The target is Bacteriocin-protection protein.

Target sequence: MTKVTRTLYVHRVADWRAWLRKHHKTTREIWLVYYRKETGKPRISYNDAVDEALCFGWIDSTAKKVDADRTAQRFTPRRAGSKTSEMNKARARRLVRERRMTPVGLAAIGTLRAPRLVLPADIRAALERDETAWRHFQRFPVAYRRIRVAFVEGARRRPAEFQRRLRNLVRRSAKNERFGMVRE

Starting minibinder: MEEPKTLKDYLEILGASDEEAKKMKKLMEKSKKFNELFRKYRKKYPIPESKEEIREFLEDLMDAWEDSQ

The predicted pose of the binder on its target:
Amino acid sequence: MTKVTRTLYVHRVADWRAWLRKHHKTTREIWLVYYRKETGKPRISYNDAVDEALCFGWIDSTAKKVDADRTAQRFTPRRAGSKTSEMNKARARRLVRERRMTPVGLAAIGTLRAPRLVLPADIRAALERDETAWRHFQRFPVAYRRIRVAFVEGARRRPAEFQRRLRNLVRRSAKNERFGMVRE
Amino acid sequence: MEEPKTLKDYLEILGASDEEAKKMKKLMEKSKKFNELFRKYRKKYPIPESKEEIREFLEDLMDAWEDSQ
């Protein structure tokens, strides 16, 4: 189905940004190459690559192993009307504060306004039943709270997964621990 | 025919170095049960392709592991 097509190897964020600035309007796809660290060949960090792409209205998708030493990650323009995840909204807000976001990137995201976080009633009730969890949760950064609630809610139609995600949110909050593989 | 991505592959794609990532690396190295759970979850869910999908897959895996402890 998806095959690696045109590849690009750049290892500095500035070079990736320069490519995006030049090509983001005319190119429909690029596969960015990452070498394994063990090769000693320099590579751009995945987070930096995704940050810069978002600045120009592009997003990562499929990642494929090219060979033992290389992975290629597909970047494409965001489709019009596509939803922006809470994680990418948080990323975008940071990029605006850092003065790295472009007008094209902003237009592609839609709104960055963060409405007041309103917890679904059952998620709120689960957190409130554990007084310690509720107290800690309310003190976590609002971006974190949005991301974790969205993660739980994303499993709404899968009850076993929903409950597992919710139990872990409560359990980690009670320990005053932020979890997940994102620090936005 | 492409080989399935390993847990190591996913962690490399995420560039993860936080405490959760360190815990997963340790479990991958030390626990047969964790690796069995990983393989079970890989079969159960659609293959994650984006960085965000990979992250959600790994977070579901960790939630399942924590729930089983």

All structures and mutation effects described here were computed predictions, and none was measured.

## Candidate 1: G15P+E49N+R55K

The G15P+E49N+R55K change was predicted to hurt binding badly. In the starting binder, Glu49 shared a backbone hydrogen bond with target Ala63, Arg55 donated one to the backbone of target Met181, and Gly15 grazed the surface. Proline may have strained its loop, or lysine may have fallen short of arginine's reach, but the variant could not be placed reliably.

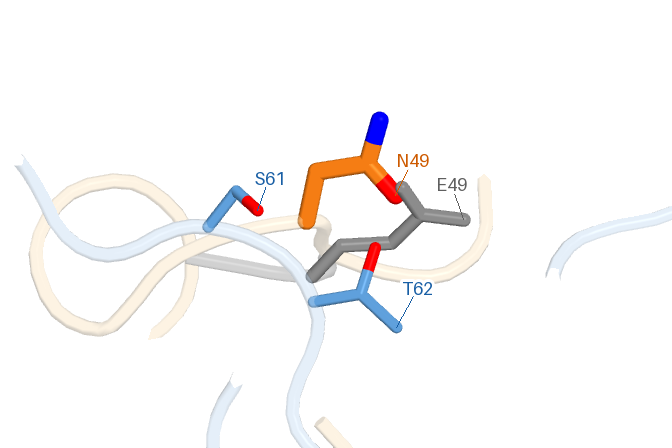
E49N overlaid on the earlier pose, with the old side chain gray, the new one orange, and target Ser61 and Thr62 blue. Here and below, any dashes link polar atoms that lie close in one sampled model; the text follows the consensus of the predictions, so the two can differ.

## Candidate 2: D9Q+E12M+E49T

The binder with D9Q+E12M+E49T was expected to bind far less avidly than the incumbent, still the starting design. Asp9 in helix 1 had formed a salt bridge with target Lys65, which neutral glutamine cannot replace. Without a dependable pose, though, the three mutations could not be disentangled.

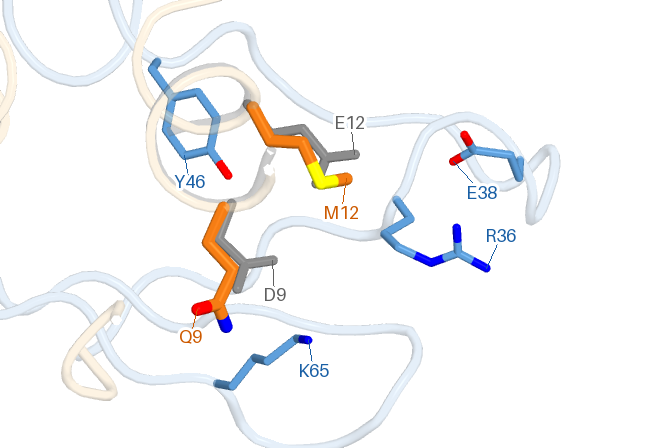
E12M and D9Q overlaid on the earlier pose, near target Arg36, Glu38 and Lys65.

## Candidate 3: I13F

What I13F produced was weaker predicted binding. Ile13 in helix 1 had rested against target Tyr46 and Ala63. Phenylalanine kept both and reached target Gln73, but binder Arg55 lost its hydrogen bond to target Met181. The larger ring may have disturbed the fit elsewhere.

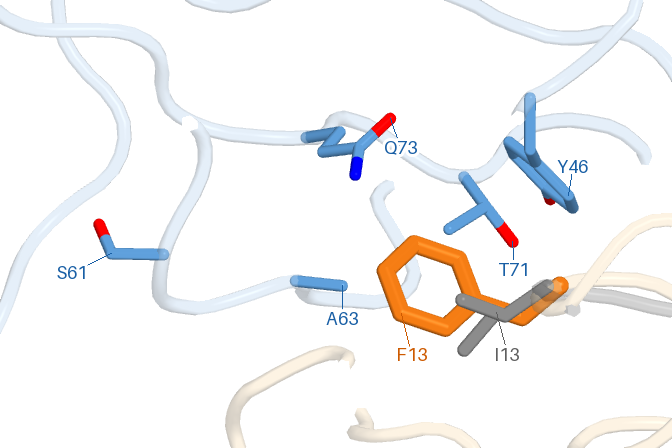
I13F among target Tyr46, Ala63 and Gln73.

## Candidate 4: D18L

The computed binding call for D18L was a large loss. Asp18, in a binder loop, had only brushed target Gly180, Met181 and Val182, and the variant had no trustworthy pose, so contacts did not explain this. Aspartate often stabilizes the start of a helix, a job leucine might have left undone.

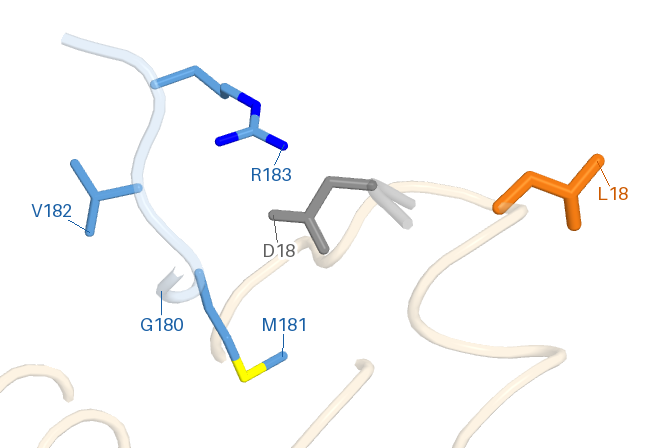
D18L overlaid on the earlier pose, beside target Gly180 through Arg183.

## Candidate 5: E12W+R55F+A64E

As a result of E12W+R55F+A64E, predicted affinity fell sharply. Binder Glu12 had faced the like-charged target Glu38, and Ala64 had touched target Arg164. Phenylalanine could not reproduce the side-chain hydrogen bond from binder Arg55 to target Met181, and tryptophan added considerable bulk. Either might have mattered, but the new complex was too uncertain to interpret.

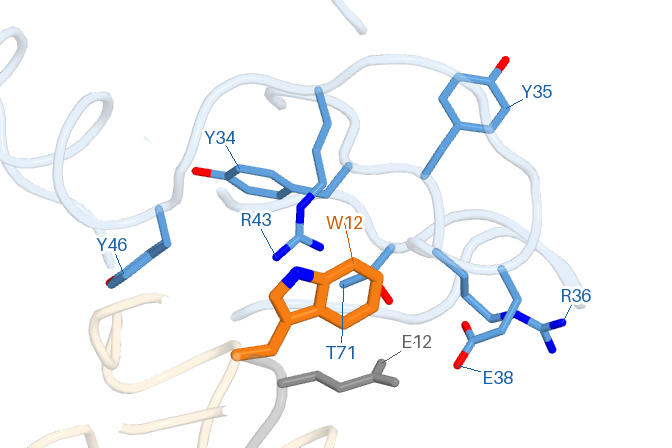
E12W near target Tyr34, Arg36, Glu38 and Arg43.

## Candidate 6: D63P

The D63P change hurt modelled binding severely, leaving no credible pose. Asp63 in helix 4 had lain against target Arg164 and Asn168, its backbone hydrogen-bonded to the latter. Proline lacks the amide hydrogen that a helix relies on and probably distorted this stretch.

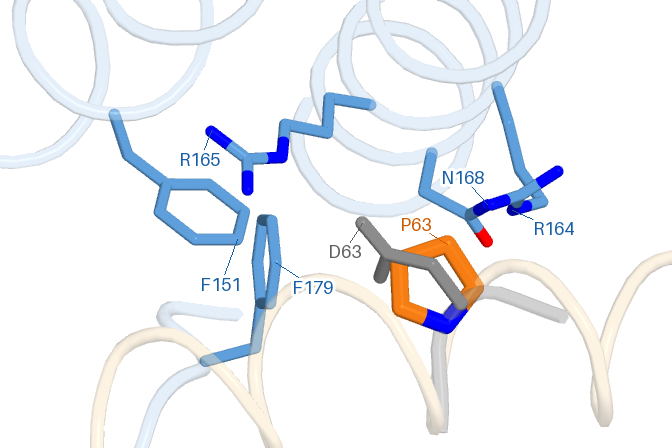
D63P overlaid on the earlier pose, near target Phe151, Arg164 and Asn168.

## Candidate 7: E2Q+I13M+G15M

With E2Q+I13M+G15M, the binder was expected to bind about as avidly as the incumbent. In a shifted pose, Met15 settled against target Tyr34, Tyr46 and Ala63, and Met13 made a backbone hydrogen bond with that alanine. Salt bridges to target Glu38, Lys64 and Lys65 disappeared, perhaps cancelling the benefit. The starting design stayed.

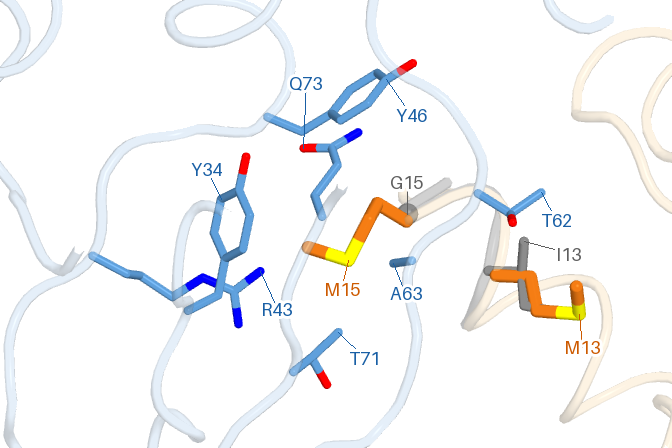
G15M and I13M near target Tyr34, Tyr46 and Ala63, with the old binder overlaid on the new pose.

## Candidate 8: K51G

K51G produced much tighter predicted binding and became the incumbent. Lys51, at the start of helix 4, had hydrogen-bonded to target Asn47 but also held its positive charge near target Arg91. Glycine instead made a backbone hydrogen bond to target Asp60. Elsewhere, binder Glu12 gained a backbone hydrogen bond to target Arg43, while binder Glu49 lost its own to target Ala63. Shedding both bulk and repulsion plausibly let the helix seat better.

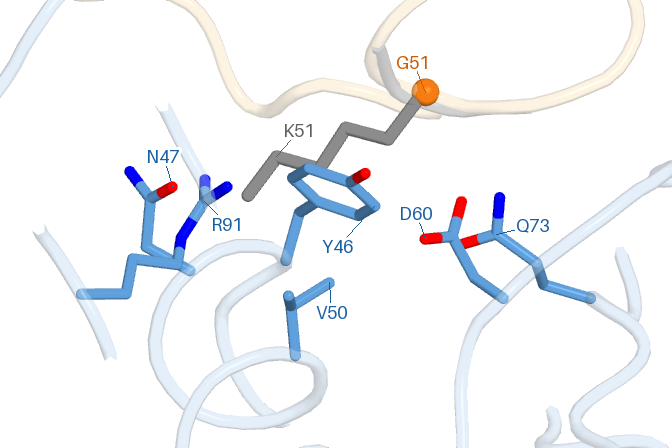
K51G beside target Asn47, Asp60 and Arg91.

## Candidate 9: A16D

For A16D, the predicted call was essentially no change. Binder loop residue Ala16 had leaned on target Met181, whereas aspartate, in a shifted pose, met target Lys37 and paired with Arg43. The binder's first residues lost contacts with target Val4 and Lys65, suggesting an even trade, and the mutation was not kept.

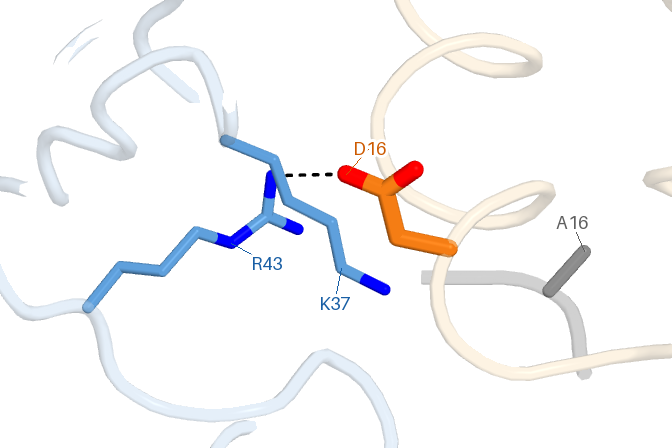
A16D near target Lys37 and Arg43, with the old binder overlaid on the new pose.

## Candidate 10: M24Q

As a result of M24Q, modelled affinity was lost. Both the old and new residues in helix 2 only skimmed target Met181, so the direct contact explained little. The pose moved, however, and the binder's N-terminus lost contacts. Methionine may have supported the binder's own packing better than polar glutamine.

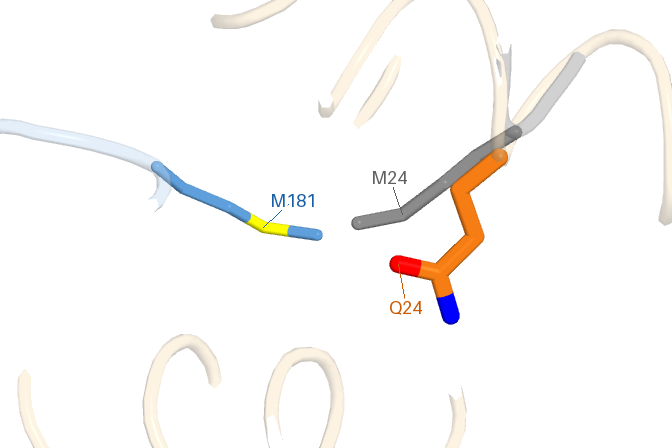
M24Q beside target Met181, with the old binder overlaid on the new pose.

## Candidate 11: I13F+E49G+S50T

The I13F+E49G+S50T change was predicted to hurt binding greatly. Binder position 13 lost its backbone hydrogen bond to target Arg43, and Thr50 sat more loosely on target Asp60 and Ser61 than serine had, although Gly49 gained a backbone bond to target Thr62. I13F had been unfavorable alone and probably contributed here.

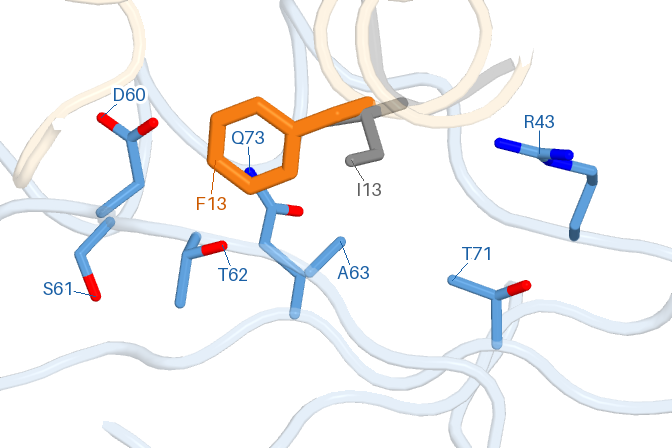
I13F with target Arg43, Ala63 and Gln73.

## Candidate 12: L14F+K44Q+A64E

The binder carrying L14F+K44Q+A64E was expected to bind less avidly than the incumbent. Phe14 retained leucine's partners, target Tyr46 and Met181. Gln44 gave up lysine's salt bridge with target Glu161, while Glu64 formed one with target Arg164, which alanine had hardly reached. The new pair apparently did not compensate, though no single cause was isolated.

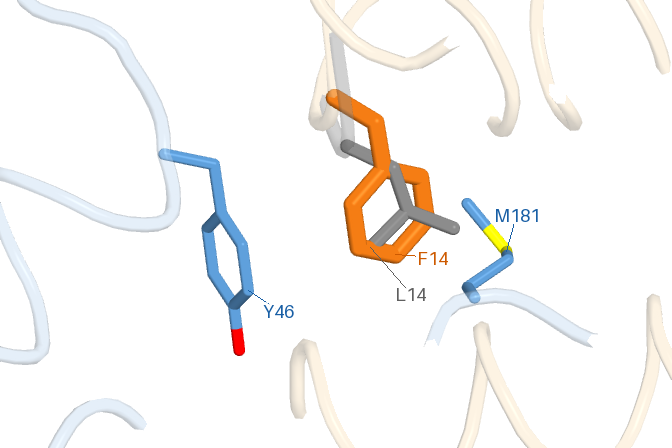
L14F with target Tyr46 and Met181.

## Candidate 13: D67E

What D67E produced was practically unaltered predicted binding, so it was set aside. Near the end of helix 4, Asp67 had bridged target Arg167 and Arg171. Glutamate kept the first bridge and the contact with target Arg164, suggesting that this basic patch tolerated either length of acid.

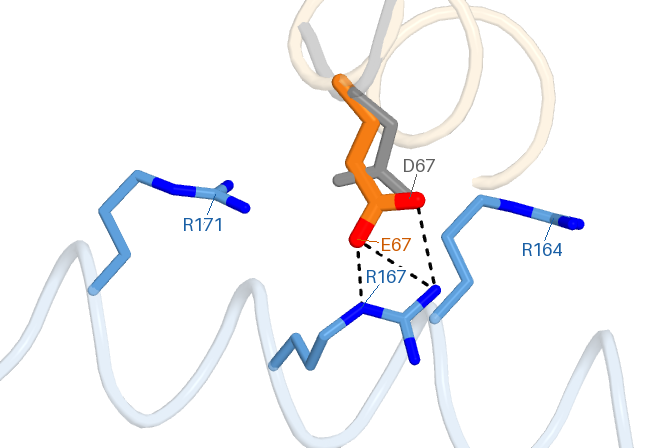
D67E facing target Arg164, Arg167 and Arg171.

## Candidate 14: Y41E

The computed call for Y41E was no real change, and the incumbent stayed. Tyr41 in helix 3 had lain against target Arg164 and hydrogen-bonded to it. Glutamate substituted a salt bridge, apparently of similar worth.

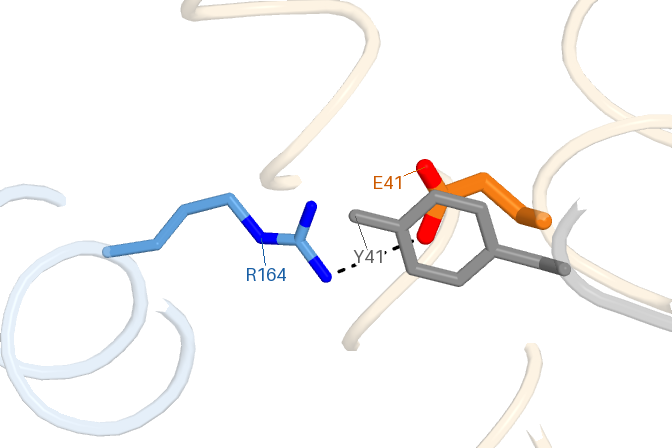
Y41E beside target Arg164.

## Candidate 15: E49S+D63I+D67E

Through E49S+D63I+D67E, predicted affinity was gained, and all three mutations joined K51G in the incumbent. Ile63 kept aspartate's neighbors, target Arg164 and Asn168, and extended to Phe151, Arg165 and Phe179. Binder Met62 also met target Phe179. Ser49 only grazed target Thr62, where glutamate had packed, and Glu67 bridged target Arg167 and Arg171.

Aromatic rings and the aliphatic stems of arginines suit a hydrophobic partner, and D67E alone had been neutral. That made Ile63 a plausible contributor, but it was never tested separately.

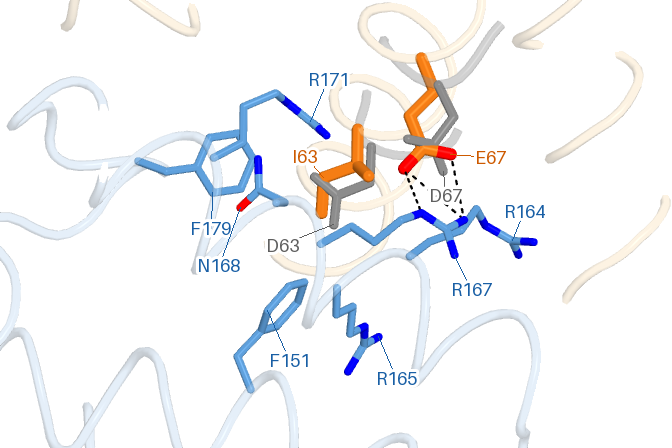
D63I and D67E with target Phe151, Arg164, Arg167, Arg171 and Phe179.

## Candidate 16: G51W+E59I+E66L

The G51W+E59I+E66L change hurt predicted binding drastically, and no reliable arrangement emerged. Binder Glu59 had paired with target Arg148 and hydrogen-bonded to the Met181 backbone, while binder Glu66 had paired with target Arg172. Hydrophobic side chains could do none of this, and tryptophan put bulk back at position 51. Any of these could have been responsible.

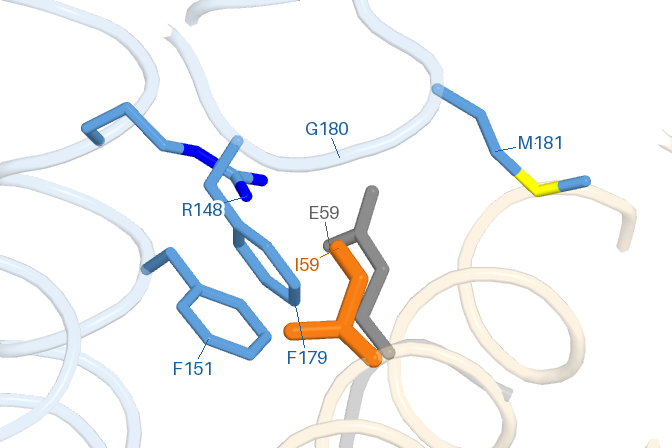
E59I overlaid on the earlier pose, near target Arg148, Phe151 and Met181.

## Candidate 17: M1I+L14T+S49T

The binder with M1I+L14T+S49T was expected to bind about as avidly as the incumbent and did not replace it. Ile1 stayed on target Val4 while exchanging Val66 for Lys64. Thr14 loosened leucine's hold on target Tyr46 and Met181, whereas Thr49 added a backbone hydrogen bond with target Thr62, possibly balancing that loss.

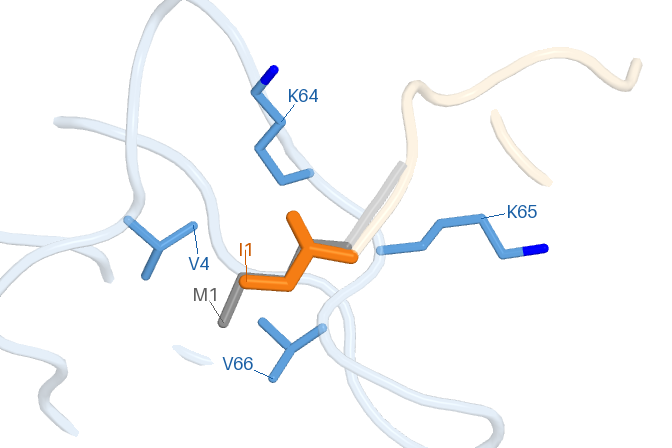
M1I near target Val4, Lys64 and Val66.

## What the predictions favor

The best design overall carried E49S+K51G+D63I+D67E and was predicted to bind far better than the start.

Final sequence: MEEPKTLKDYLEILGASDEEAKKMKKLMEKSKKFNELFRKYRKKYPIPSSGEEIREFLEDLMIAWEESQ

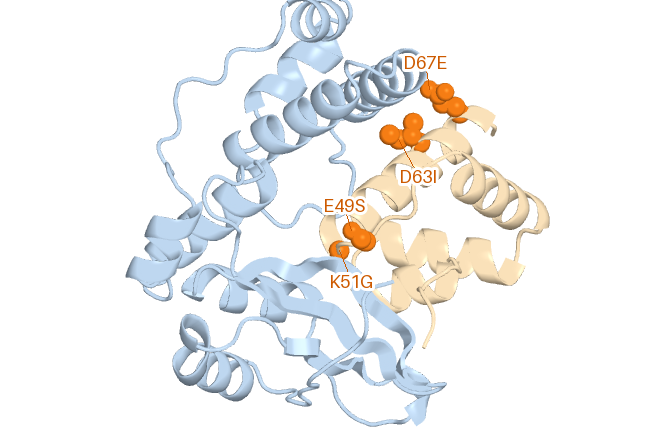
The final complex, with the target pale blue, the binder pale orange and the side chains that differ from the start as orange spheres.

The predictions favor a helix 4 that combines acids with a hydrophobic patch. Binder Glu59, Asp60, Glu66 and Glu67 paired with target Arg148, Arg165, Arg172 and Arg167/Arg171, respectively, and either acid served at 67. Among them, binder Met62 and Ile63 covered the surface around target Phe151 and Phe179. At binder position 51, near target Asp60 and Arg91, glycine in place of lysine gave the only predicted gain traceable to one mutation.

Elsewhere on the binder, the predictions favor isoleucine over phenylalanine at 13, and keeping Asp18 and Met24 despite their modest contacts. Position 41 accepted tyrosine or glutamate opposite target Arg164. Binder Asp9 and Arg55 seem worth retaining, although they were only changed alongside other residues. The things to avoid are proline within helix 4 and, more tentatively, bulk or positive charge at 51 and hydrophobic replacements for the acids that pair with the target's arginines.